# Side-chain swaps in a minibinder for an Asgard lipoate–protein ligase

The binder covers a surface made mostly of strands, where hydrophobic side chains lie among lysines and acidic residues. This surface belongs to a lipoate–protein ligase from the Asgard group, and the binder is a three-helix protein of 78 residues. All structures and binding effects here are model predictions, so experiments might show something different.

Target sequence: MESIKVNTMKESTYKIPNGKLLKIKLWVEHGKIKRVMILGDFFLHPENTIVELEDHLAGKPLDEEILSSDIDSFLSESKATLIGADGSSIAKAILIASNLSES

Starting binder: MSKEEKEKYKKAWYARRQELYLDLKQELNELKKMVPETPEEEEEQKERMEELEEIIRDFKESDWEKDFEILFRLLDDQ

Modelled complex:
Amino acid sequence: MESIKVNTMKESTYKIPNGKLLKIKLWVEHGKIKRVMILGDFFLHPENTIVELEDHLAGKPLDEEILSSDIDSFLSESKATLIGADGSSIAKAILIASNLSES
Amino acid sequence: MSKEEKEKYKKAWYARRQELYLDLKQELNELKKMVPETPEEEEEQKERMEELEEIIRDFKESDWEKDFEILFRLLDDQ
Repeated sequence: MESIKVNTMKESTYKIPNGKLLKIKLWVEHGKIKRVMILGDFFLHPENTIVELEDHLAGKPLDEEILSSDIDSFLSESKATLIGADGSSIAKAILIASNLSES
Repeated sequence: MSKEEKEKYKKAWYARRQELYLDLKQELNELKKMVPETPEEEEEQKERMEELEEIIRDFKESDWEKDFEILFRLLDDQ
């Protein structure tokens, strides 16, 4: 008989000052990002860049400065255009989600 | 971007906006269902509900057409 055990999703909703809304859904394993979903009313082109960024972030440490720099580098290397959010705001939203207590 | 590509982007973006809006409404609804066990939990719930209500209101009242103009101009200038 199969046992179903899922990691608890952590979530944050963060209004970026003078920016757009971020909604983060975060799964953590061994102190690192197992999976992240980055939602919001920001503008990103090409549109598929968000899926690529989410995939890229798997396995990264929950460290705001590391994530901020890594996200900015990823977007630059992907030649993506992002309006209403940036690496620092996304990293902050992720860390807010990670700090929420599970019950 | 061509006119057709811009319209396709806007249509897809508005569809995702609707999904995000519904997700925010669900988050607020789940928060309303929580039954606080202490006065401290009750106050935290009220503060979070007020925050979410303000976020949802601002989201509903936003007009994204200017934001599209900015994006499309940046992309056209590349």

Each variant is built on and compared with the reference, the best design so far. Swapped residues always belong to the binder.

## Phenylalanine in place of Leu20, alanine in place of Glu50, glutamate in place of Asp58

Q: Leu20 rests against target Lys23 and Gly40, while Glu50 and Asp58 make no lasting contact. Which direction does predicted binding move with these swaps?

A: Downward. Phe20 adds target Leu21 and Leu39, but binder Leu24 and Phe59 lose Leu21. The ring may displace its neighbours.

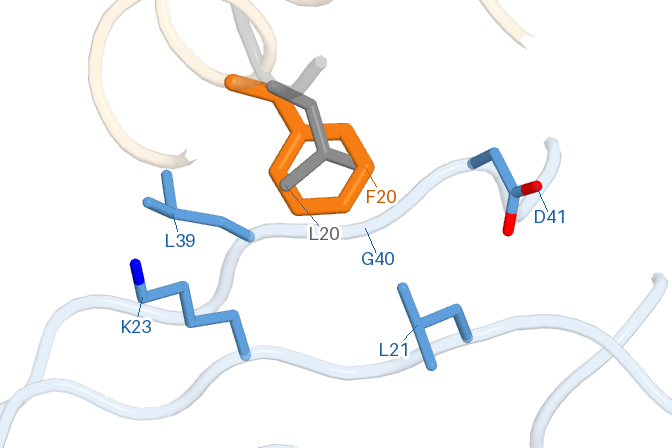
Phenylalanine (orange) in place of Leu20 (gray), with target Leu21, Lys23, Leu39 and Gly40 (blue). Throughout, dashed lines are the polar contacts of just the one model drawn; the description keeps to bonds found in a majority of the models.

## Arginine in place of Asp23, serine in place of Asp67, methionine in place of Leu71

Q: Asp23 pairs with target Lys23 and Lys25, Asp67 pairs with Lys20, and Leu71 covers Phe43, Thr81 and Ile83. Would you expect a stronger or weaker binder?

A: Much weaker in the prediction, with no reliable placement on the target. Removing two acids that face lysines is a plausible cause.

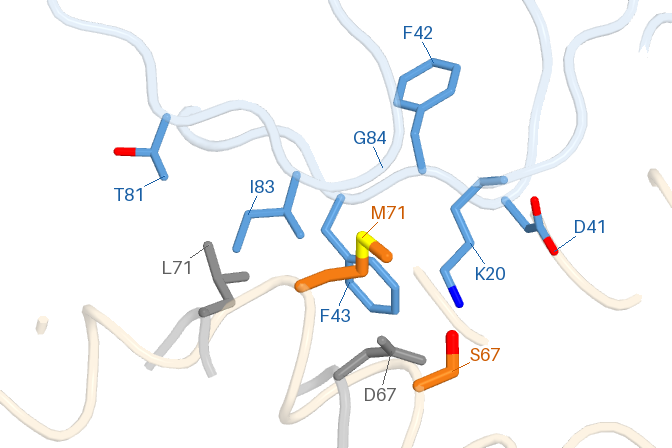
Methionine in place of Leu71 and serine in place of Asp67, overlaid on the reference pose near target Lys20, Phe43 and Ile83.

## Leucine in place of Ala12, asparagine in place of both Phe59 and Gln78

Q: Ala12 grazes target Glu47, Phe59 lies against Leu21 and Asp41, and Gln78 hydrogen-bonds to Thr81. Indicate whether the swaps raise, lower or preserve modelled binding.

A: They lower it greatly. Leu12 and Asn78 stay near their partners, but Asn59 disengages and binder Tyr9 loses target Leu44. Lost hydrophobic cover and hydrogen bonds may both contribute.

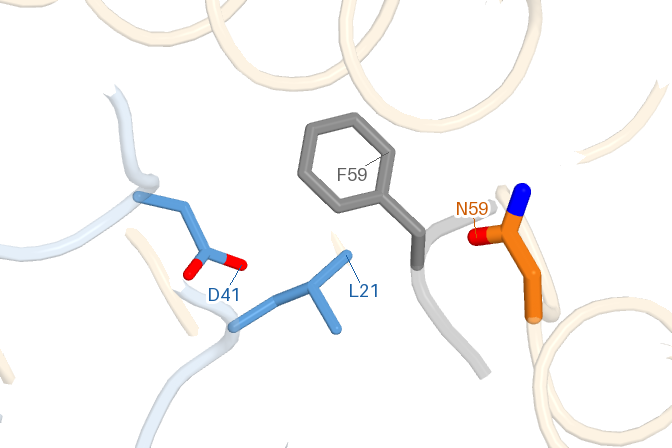
Asparagine in place of Phe59, with target Leu21 and Asp41.

## Tyrosine in place of Arg16, methionine in place of Ile55, glutamate in place of Asp67

Q: Arg16 brushes target Glu47, Ile55 meets Leu21, and Asp67 contacts Lys20 and Phe43. How does computed affinity change?

A: It probably falls sharply. No dependable bound arrangement emerges, so contacts cannot identify the cause.

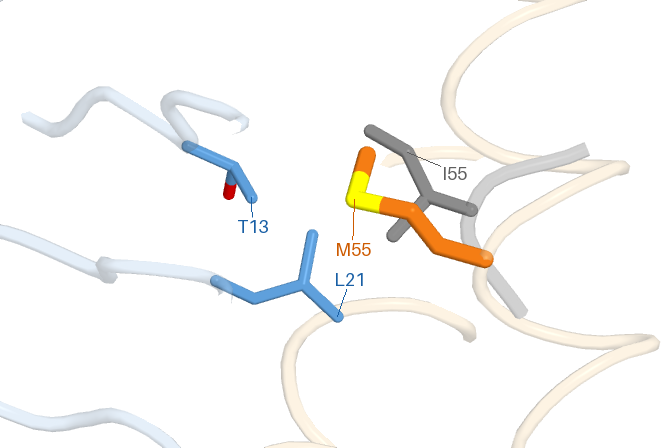
Methionine in place of Ile55, with target Thr13 and Leu21.

## Lysine in place of Arg16, isoleucine in place of Leu24, leucine in place of Phe59

Q: Arg16 skims target Glu47, while Leu24 and Phe59 share target Leu21. Which way does predicted binding move?

A: Downward. Ile24 keeps Leu21 and adds target Lys23, but Lys16 has no stable partner and Leu59 retains only target Asp41. Leucine may be too short to replace the ring.

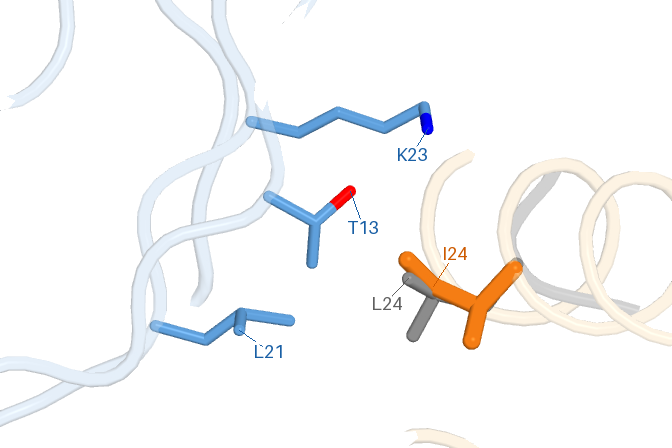
Isoleucine in place of Leu24, with target Thr13, Leu21 and Lys23.

## Glutamine in place of Met1, isoleucine in place of Trp13

Q: Met1 touches target His45. Trp13 lies on target Asp41 and Phe43 and hydrogen-bonds to the Phe42 backbone. Would you call the result stronger or weaker?

A: Far weaker, as modelled, with its position uncertain. Isoleucine's side chain cannot donate that hydrogen bond, which may be part of the reason.

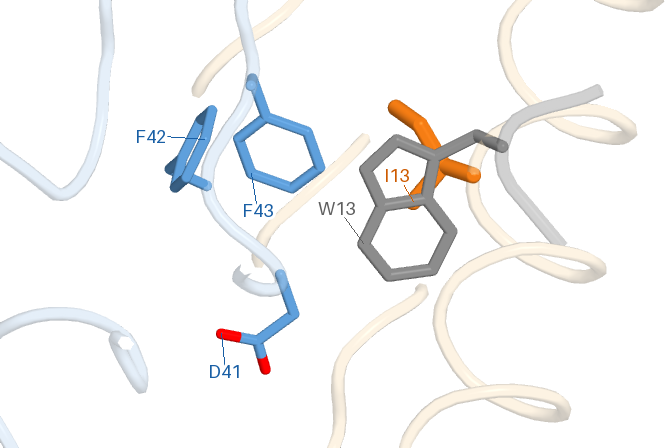
Isoleucine in place of Trp13, with target Asp41, Phe42 and Phe43.

## Arginine in place of Glu27, tyrosine in place of Leu52, isoleucine in place of Phe59

Q: Glu27 bonds with target Thr13 and Lys23 near Glu11, Leu52 grazes Thr13, and Phe59 meets Leu21 and Asp41. Is predicted binding raised, lowered or preserved?

A: Lowered greatly, and the binder finds no convincing position. Charge reversal beside target Lys23 may hurt, although the other swaps could too.

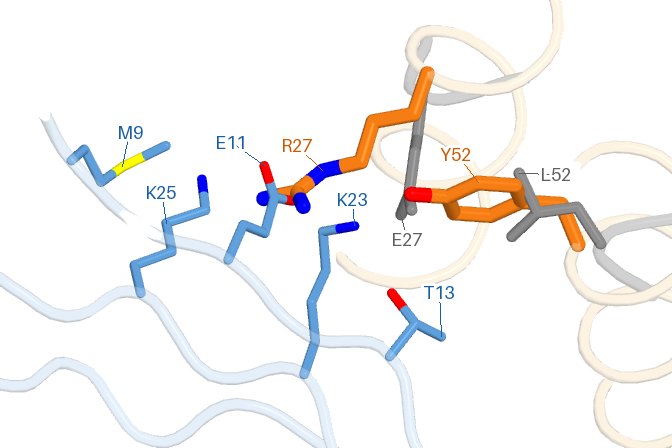
Arginine in place of Glu27 and tyrosine in place of Leu52, overlaid on the reference pose near target Glu11, Thr13 and Lys23.

## Arginine in place of Lys8, phenylalanine in place of Leu71, valine in place of Leu75

Q: Lys8 has no regular partner. Leu71 covers target Phe43, Thr81 and Ile83, and Leu75 meets His45 and Thr81. How does computed affinity change?

A: It probably rises, and this variant becomes the reference. Phe71 keeps the old contacts and adds target Leu44 and His45, Val75 retains its partners, and Arg8 stays free. The ring likely fills this patch better, though no swap is tested alone.

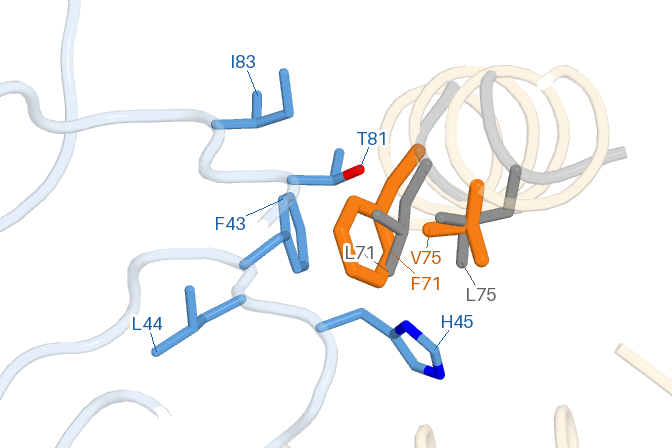
Phenylalanine in place of Leu71 and valine in place of Leu75, with target Phe43, Leu44, His45, Thr81 and Ile83.

## Phenylalanine in place of Leu20, serine in place of Asp23, glutamate in place of Asp67

Q: Leu20 touches target Lys23, Gly40 and Asp41, while Asp23 and Asp67 form salt bridges to target Lys23 and Lys20 respectively. Which direction does modelled binding move?

A: Steeply downward. Glu67 keeps its bridge, but Ser23 offers only a hydrogen bond. Phe20 takes over target Leu21 from binder Leu24 and Phe59. Crowding and the lost charge pair are plausible causes.

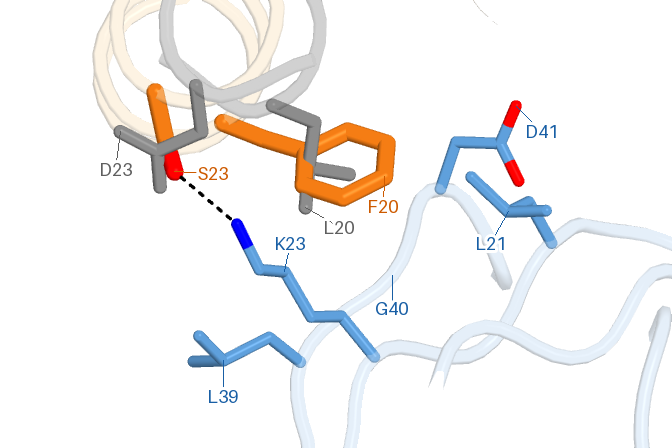
Phenylalanine in place of Leu20 and serine in place of Asp23, with target Leu21, Lys23 and Gly40.

## Phenylalanine in place of both Tyr9 and Leu20

Q: Tyr9 touches target Phe43 and Glu47 and hydrogen-bonds to the Leu44 backbone. Leu20 sits on target Lys23, Gly40 and Asp41. Would the result be stronger or weaker?

A: Much weaker, by prediction. Phe9 keeps only Glu47, while Phe20 spreads onto target Leu21 and Leu39. The missing hydroxyl may add to a poor fit at position 20.

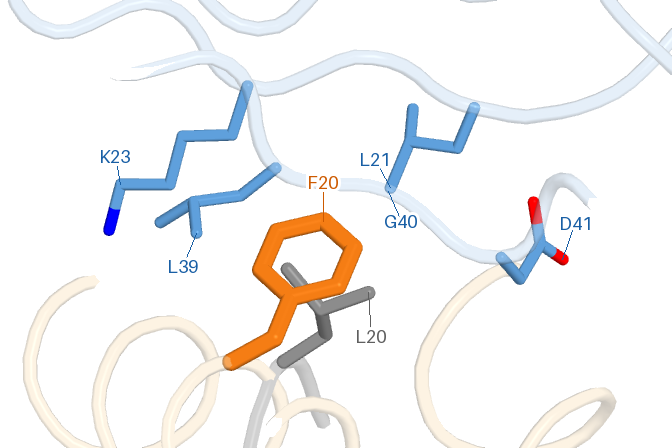
Phenylalanine in place of Leu20, with target Leu21, Lys23, Leu39 and Gly40.

## Phenylalanine in place of Leu20, serine in place of Asp23

Q: Leu20 leans on target Lys23, and Asp23 balances that lysine's charge. Indicate whether the swaps raise, lower or preserve predicted binding.

A: They lower it greatly. Phe20 trades target Asp41 for Leu39, and Ser23 again hydrogen-bonds to Lys23. This pair is therefore costly even without Glu67, perhaps partly through the lost salt bridge.

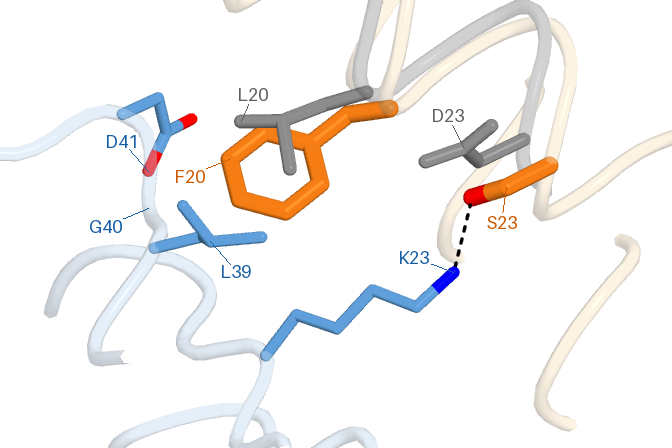
Phenylalanine in place of Leu20 and serine in place of Asp23, with target Lys23, Leu39 and Asp41.

## Glutamine in place of Tyr9, methionine in place of Arg16, phenylalanine in place of Leu20

Q: Tyr9 bonds to the target's Leu44 backbone, Arg16 brushes Gly40 and Phe42, and Leu20 meets Lys23, Gly40 and Asp41. How does computed affinity change?

A: It probably drops sharply. Gln9 bonds to target His45, Met16 reaches Phe42 and Ile50, and Phe20 adds Leu21 and Leu39. However, the binder shifts and its Trp13 loses target Asp41, suggesting that the new contacts displace better ones.

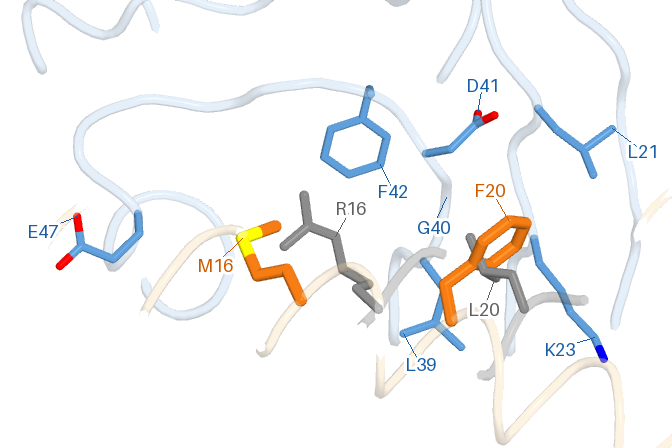
Phenylalanine in place of Leu20 and methionine in place of Arg16, with target Leu21, Leu39 and Phe42.

## Tyrosine in place of Asp58, leucine in place of Phe68

Q: Asp58 makes no lasting contact, and Phe68 rests on target Phe43. Which direction does predicted binding move?

A: Upward, and both swaps enter the reference. Tyr58 lies against target Lys15, Lys20 and Asp41 and hydrogen-bonds to Asp41, while Leu68 keeps Phe43. A ring along the lysine chains, with a hydroxyl for the acid, plausibly explains the gain, though Leu68 may contribute.

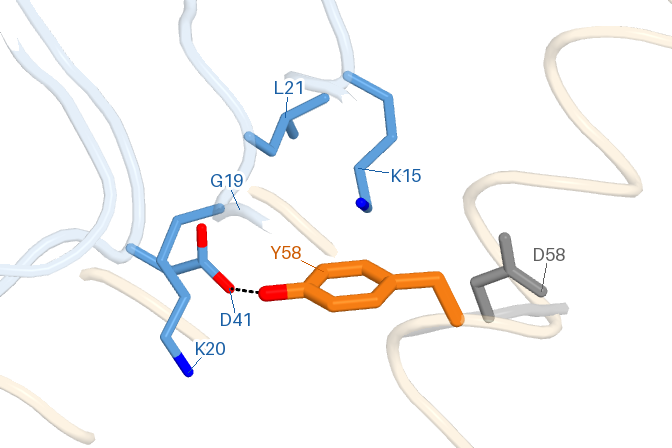
Tyrosine in place of Asp58, with target Lys15, Lys20 and Asp41.

## Arginine in place of Trp13, tyrosine in place of Asp23, lysine in place of Phe59

Q: Trp13 bonds to the target backbone at Asp41 and Phe42, Asp23 pairs with Lys23, and Phe59 covers Leu21. Would you expect a stronger or weaker binder?

A: Weaker in the model. Arg13 still bonds to the target backbone, at Gly40 and Phe42, but Tyr23 only grazes Lys23, and binder Lys59 and Ile55 leave Leu21 uncovered. Those losses likely matter.

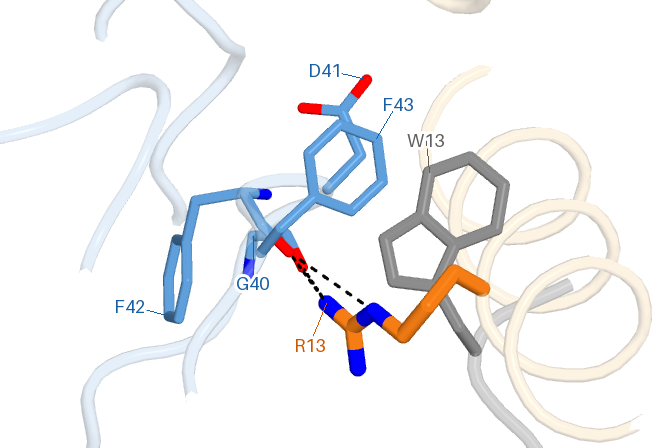
Arginine in place of Trp13, with target Gly40, Asp41, Phe42 and Phe43.

## Leucine in place of Met1, proline in place of Phe71, methionine in place of Gln78

Q: Met1 meets target His45, Phe71 spans the patch from Phe43 to Ile83, and Gln78 skims Thr81. Is modelled binding raised, lowered or preserved?

A: Lowered greatly. The terminal swaps keep their contacts, but Pro71 retains only target Phe43 and Ile83, and binder Trp13 loses much of its hold. Proline covers less surface and probably distorts the third helix.

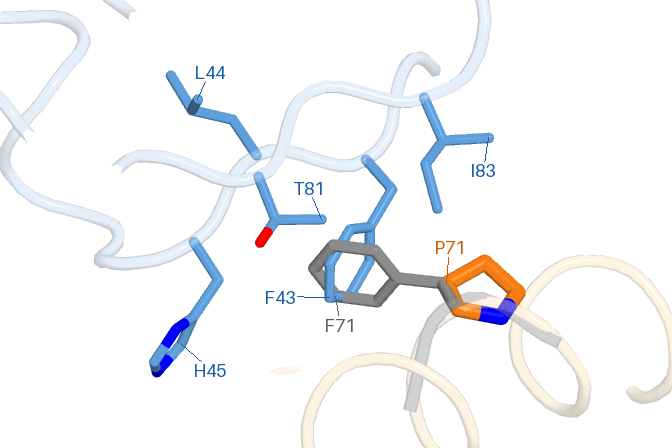
Proline in place of Phe71, with target Phe43, His45 and Ile83.

## Glutamine in place of Trp13, glutamate in place of Asp67

Q: Trp13 bonds to the target's Asp41 and Phe42 backbone, Asp67 pairs with target Lys20, and both touch Phe43. How does predicted affinity change?

A: It probably stays about the same, and the reference stands. Gln13 keeps both backbone bonds, Glu67 keeps the salt bridge, and both still touch Phe43. Preserving these interactions seems to matter more than exact size.

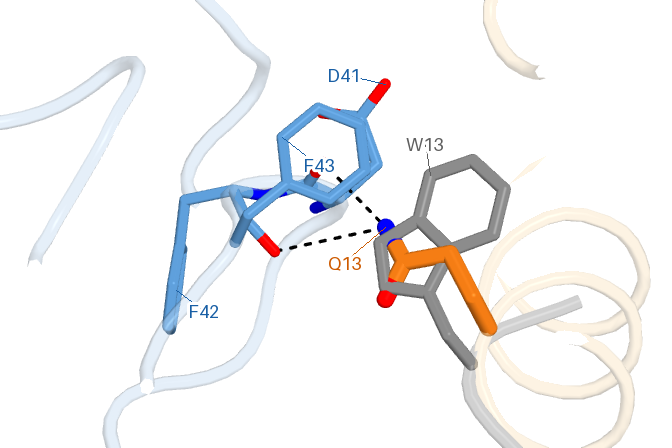
Glutamine in place of Trp13, with target Asp41, Phe42 and Phe43.

## Tyrosine in place of Trp13, leucine in place of Arg16

Q: Trp13 engages target Asp41, Phe42 and Phe43, while Arg16 now lacks a regular partner. Which way does computed binding move?

A: Far downward, with no trustworthy placement. Tyrosine's hydroxyl may be badly positioned for the backbone bonds, but Leu16 could also be responsible.

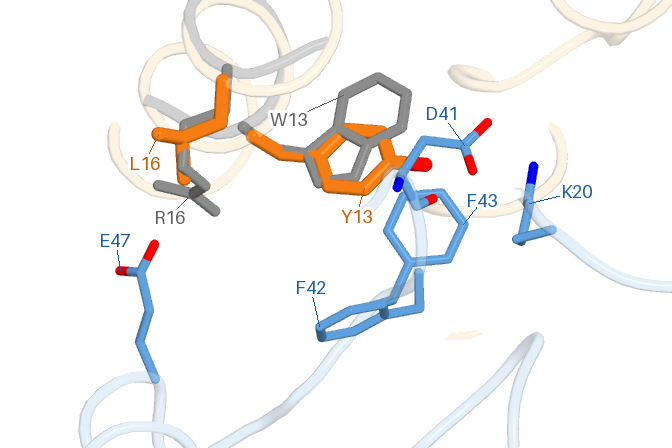
Tyrosine in place of Trp13 and leucine in place of Arg16, overlaid on the reference pose near target Asp41, Phe42, Phe43 and Glu47.

## Phenylalanine in place of Tyr58, asparagine in place of Asp67, leucine in place of Phe71

Q: Tyr58 bonds to target Asp41, Asp67 pairs with Lys20, and Phe71 covers the patch around Phe43. Would you call the result stronger or weaker?

A: Much weaker, as predicted, and the bound arrangement is unresolved. Losing a hydroxyl, a charge and a ring together likely weakens several anchors.

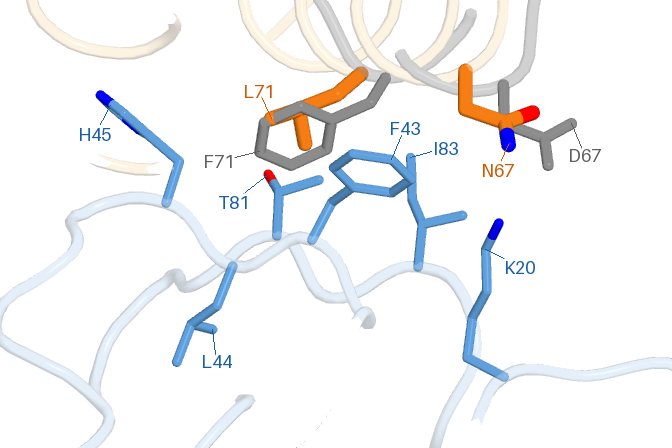
Leucine in place of Phe71 and asparagine in place of Asp67, with target Lys20, Phe43 and His45.

## What this target wants from a binder

The best design has arginine in place of Lys8, tyrosine in place of Asp58, leucine in place of Phe68, phenylalanine in place of Leu71 and valine in place of Leu75. Its predicted binding is far better than the starting binder's, and its interface is modelled with confidence.

Final binder: MSKEEKERYKKAWYARRQELYLDLKQELNELKKMVPETPEEEEEQKERMEELEEIIRYFKESDWEKDLEIFFRLVDDQ

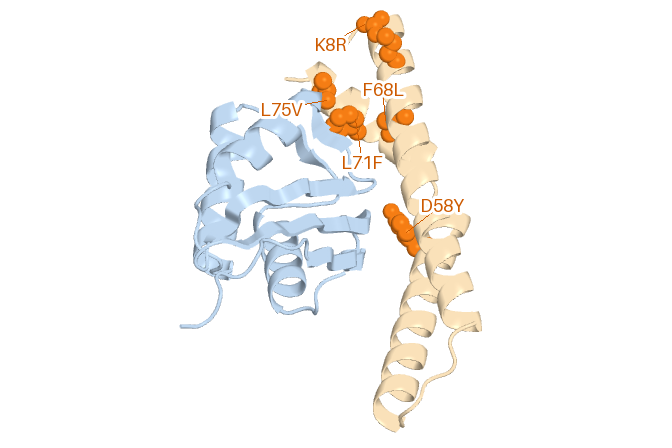
The final complex, with the target pale blue, the binder pale orange and side chains that differ from the start as orange spheres.

The predictions favor hydrophobic cover on two patches. Binder Phe71, supported by Leu68, Leu74 and Val75, covers the area around target Phe43, His45, Thr81 and Ile83, while binder Ile55 and Phe59 cover target Leu21.

They also favor well-placed hydrogen bonds: Tyr58 to target Asp41, Tyr9 to the target's Leu44 backbone, and tryptophan or glutamine at position 13 to its Asp41 and Phe42 backbone. Acids at binder positions 23 and 67 complement target Lys23 and Lys20.

Swaps best avoided are those that remove these acids, replace Tyr9 or Phe59, or put proline at position 71. Every variant with phenylalanine at position 20 also fares worse, even when the ring touches more of the target. Because the swaps come in groups, each preference at a single position remains an inference.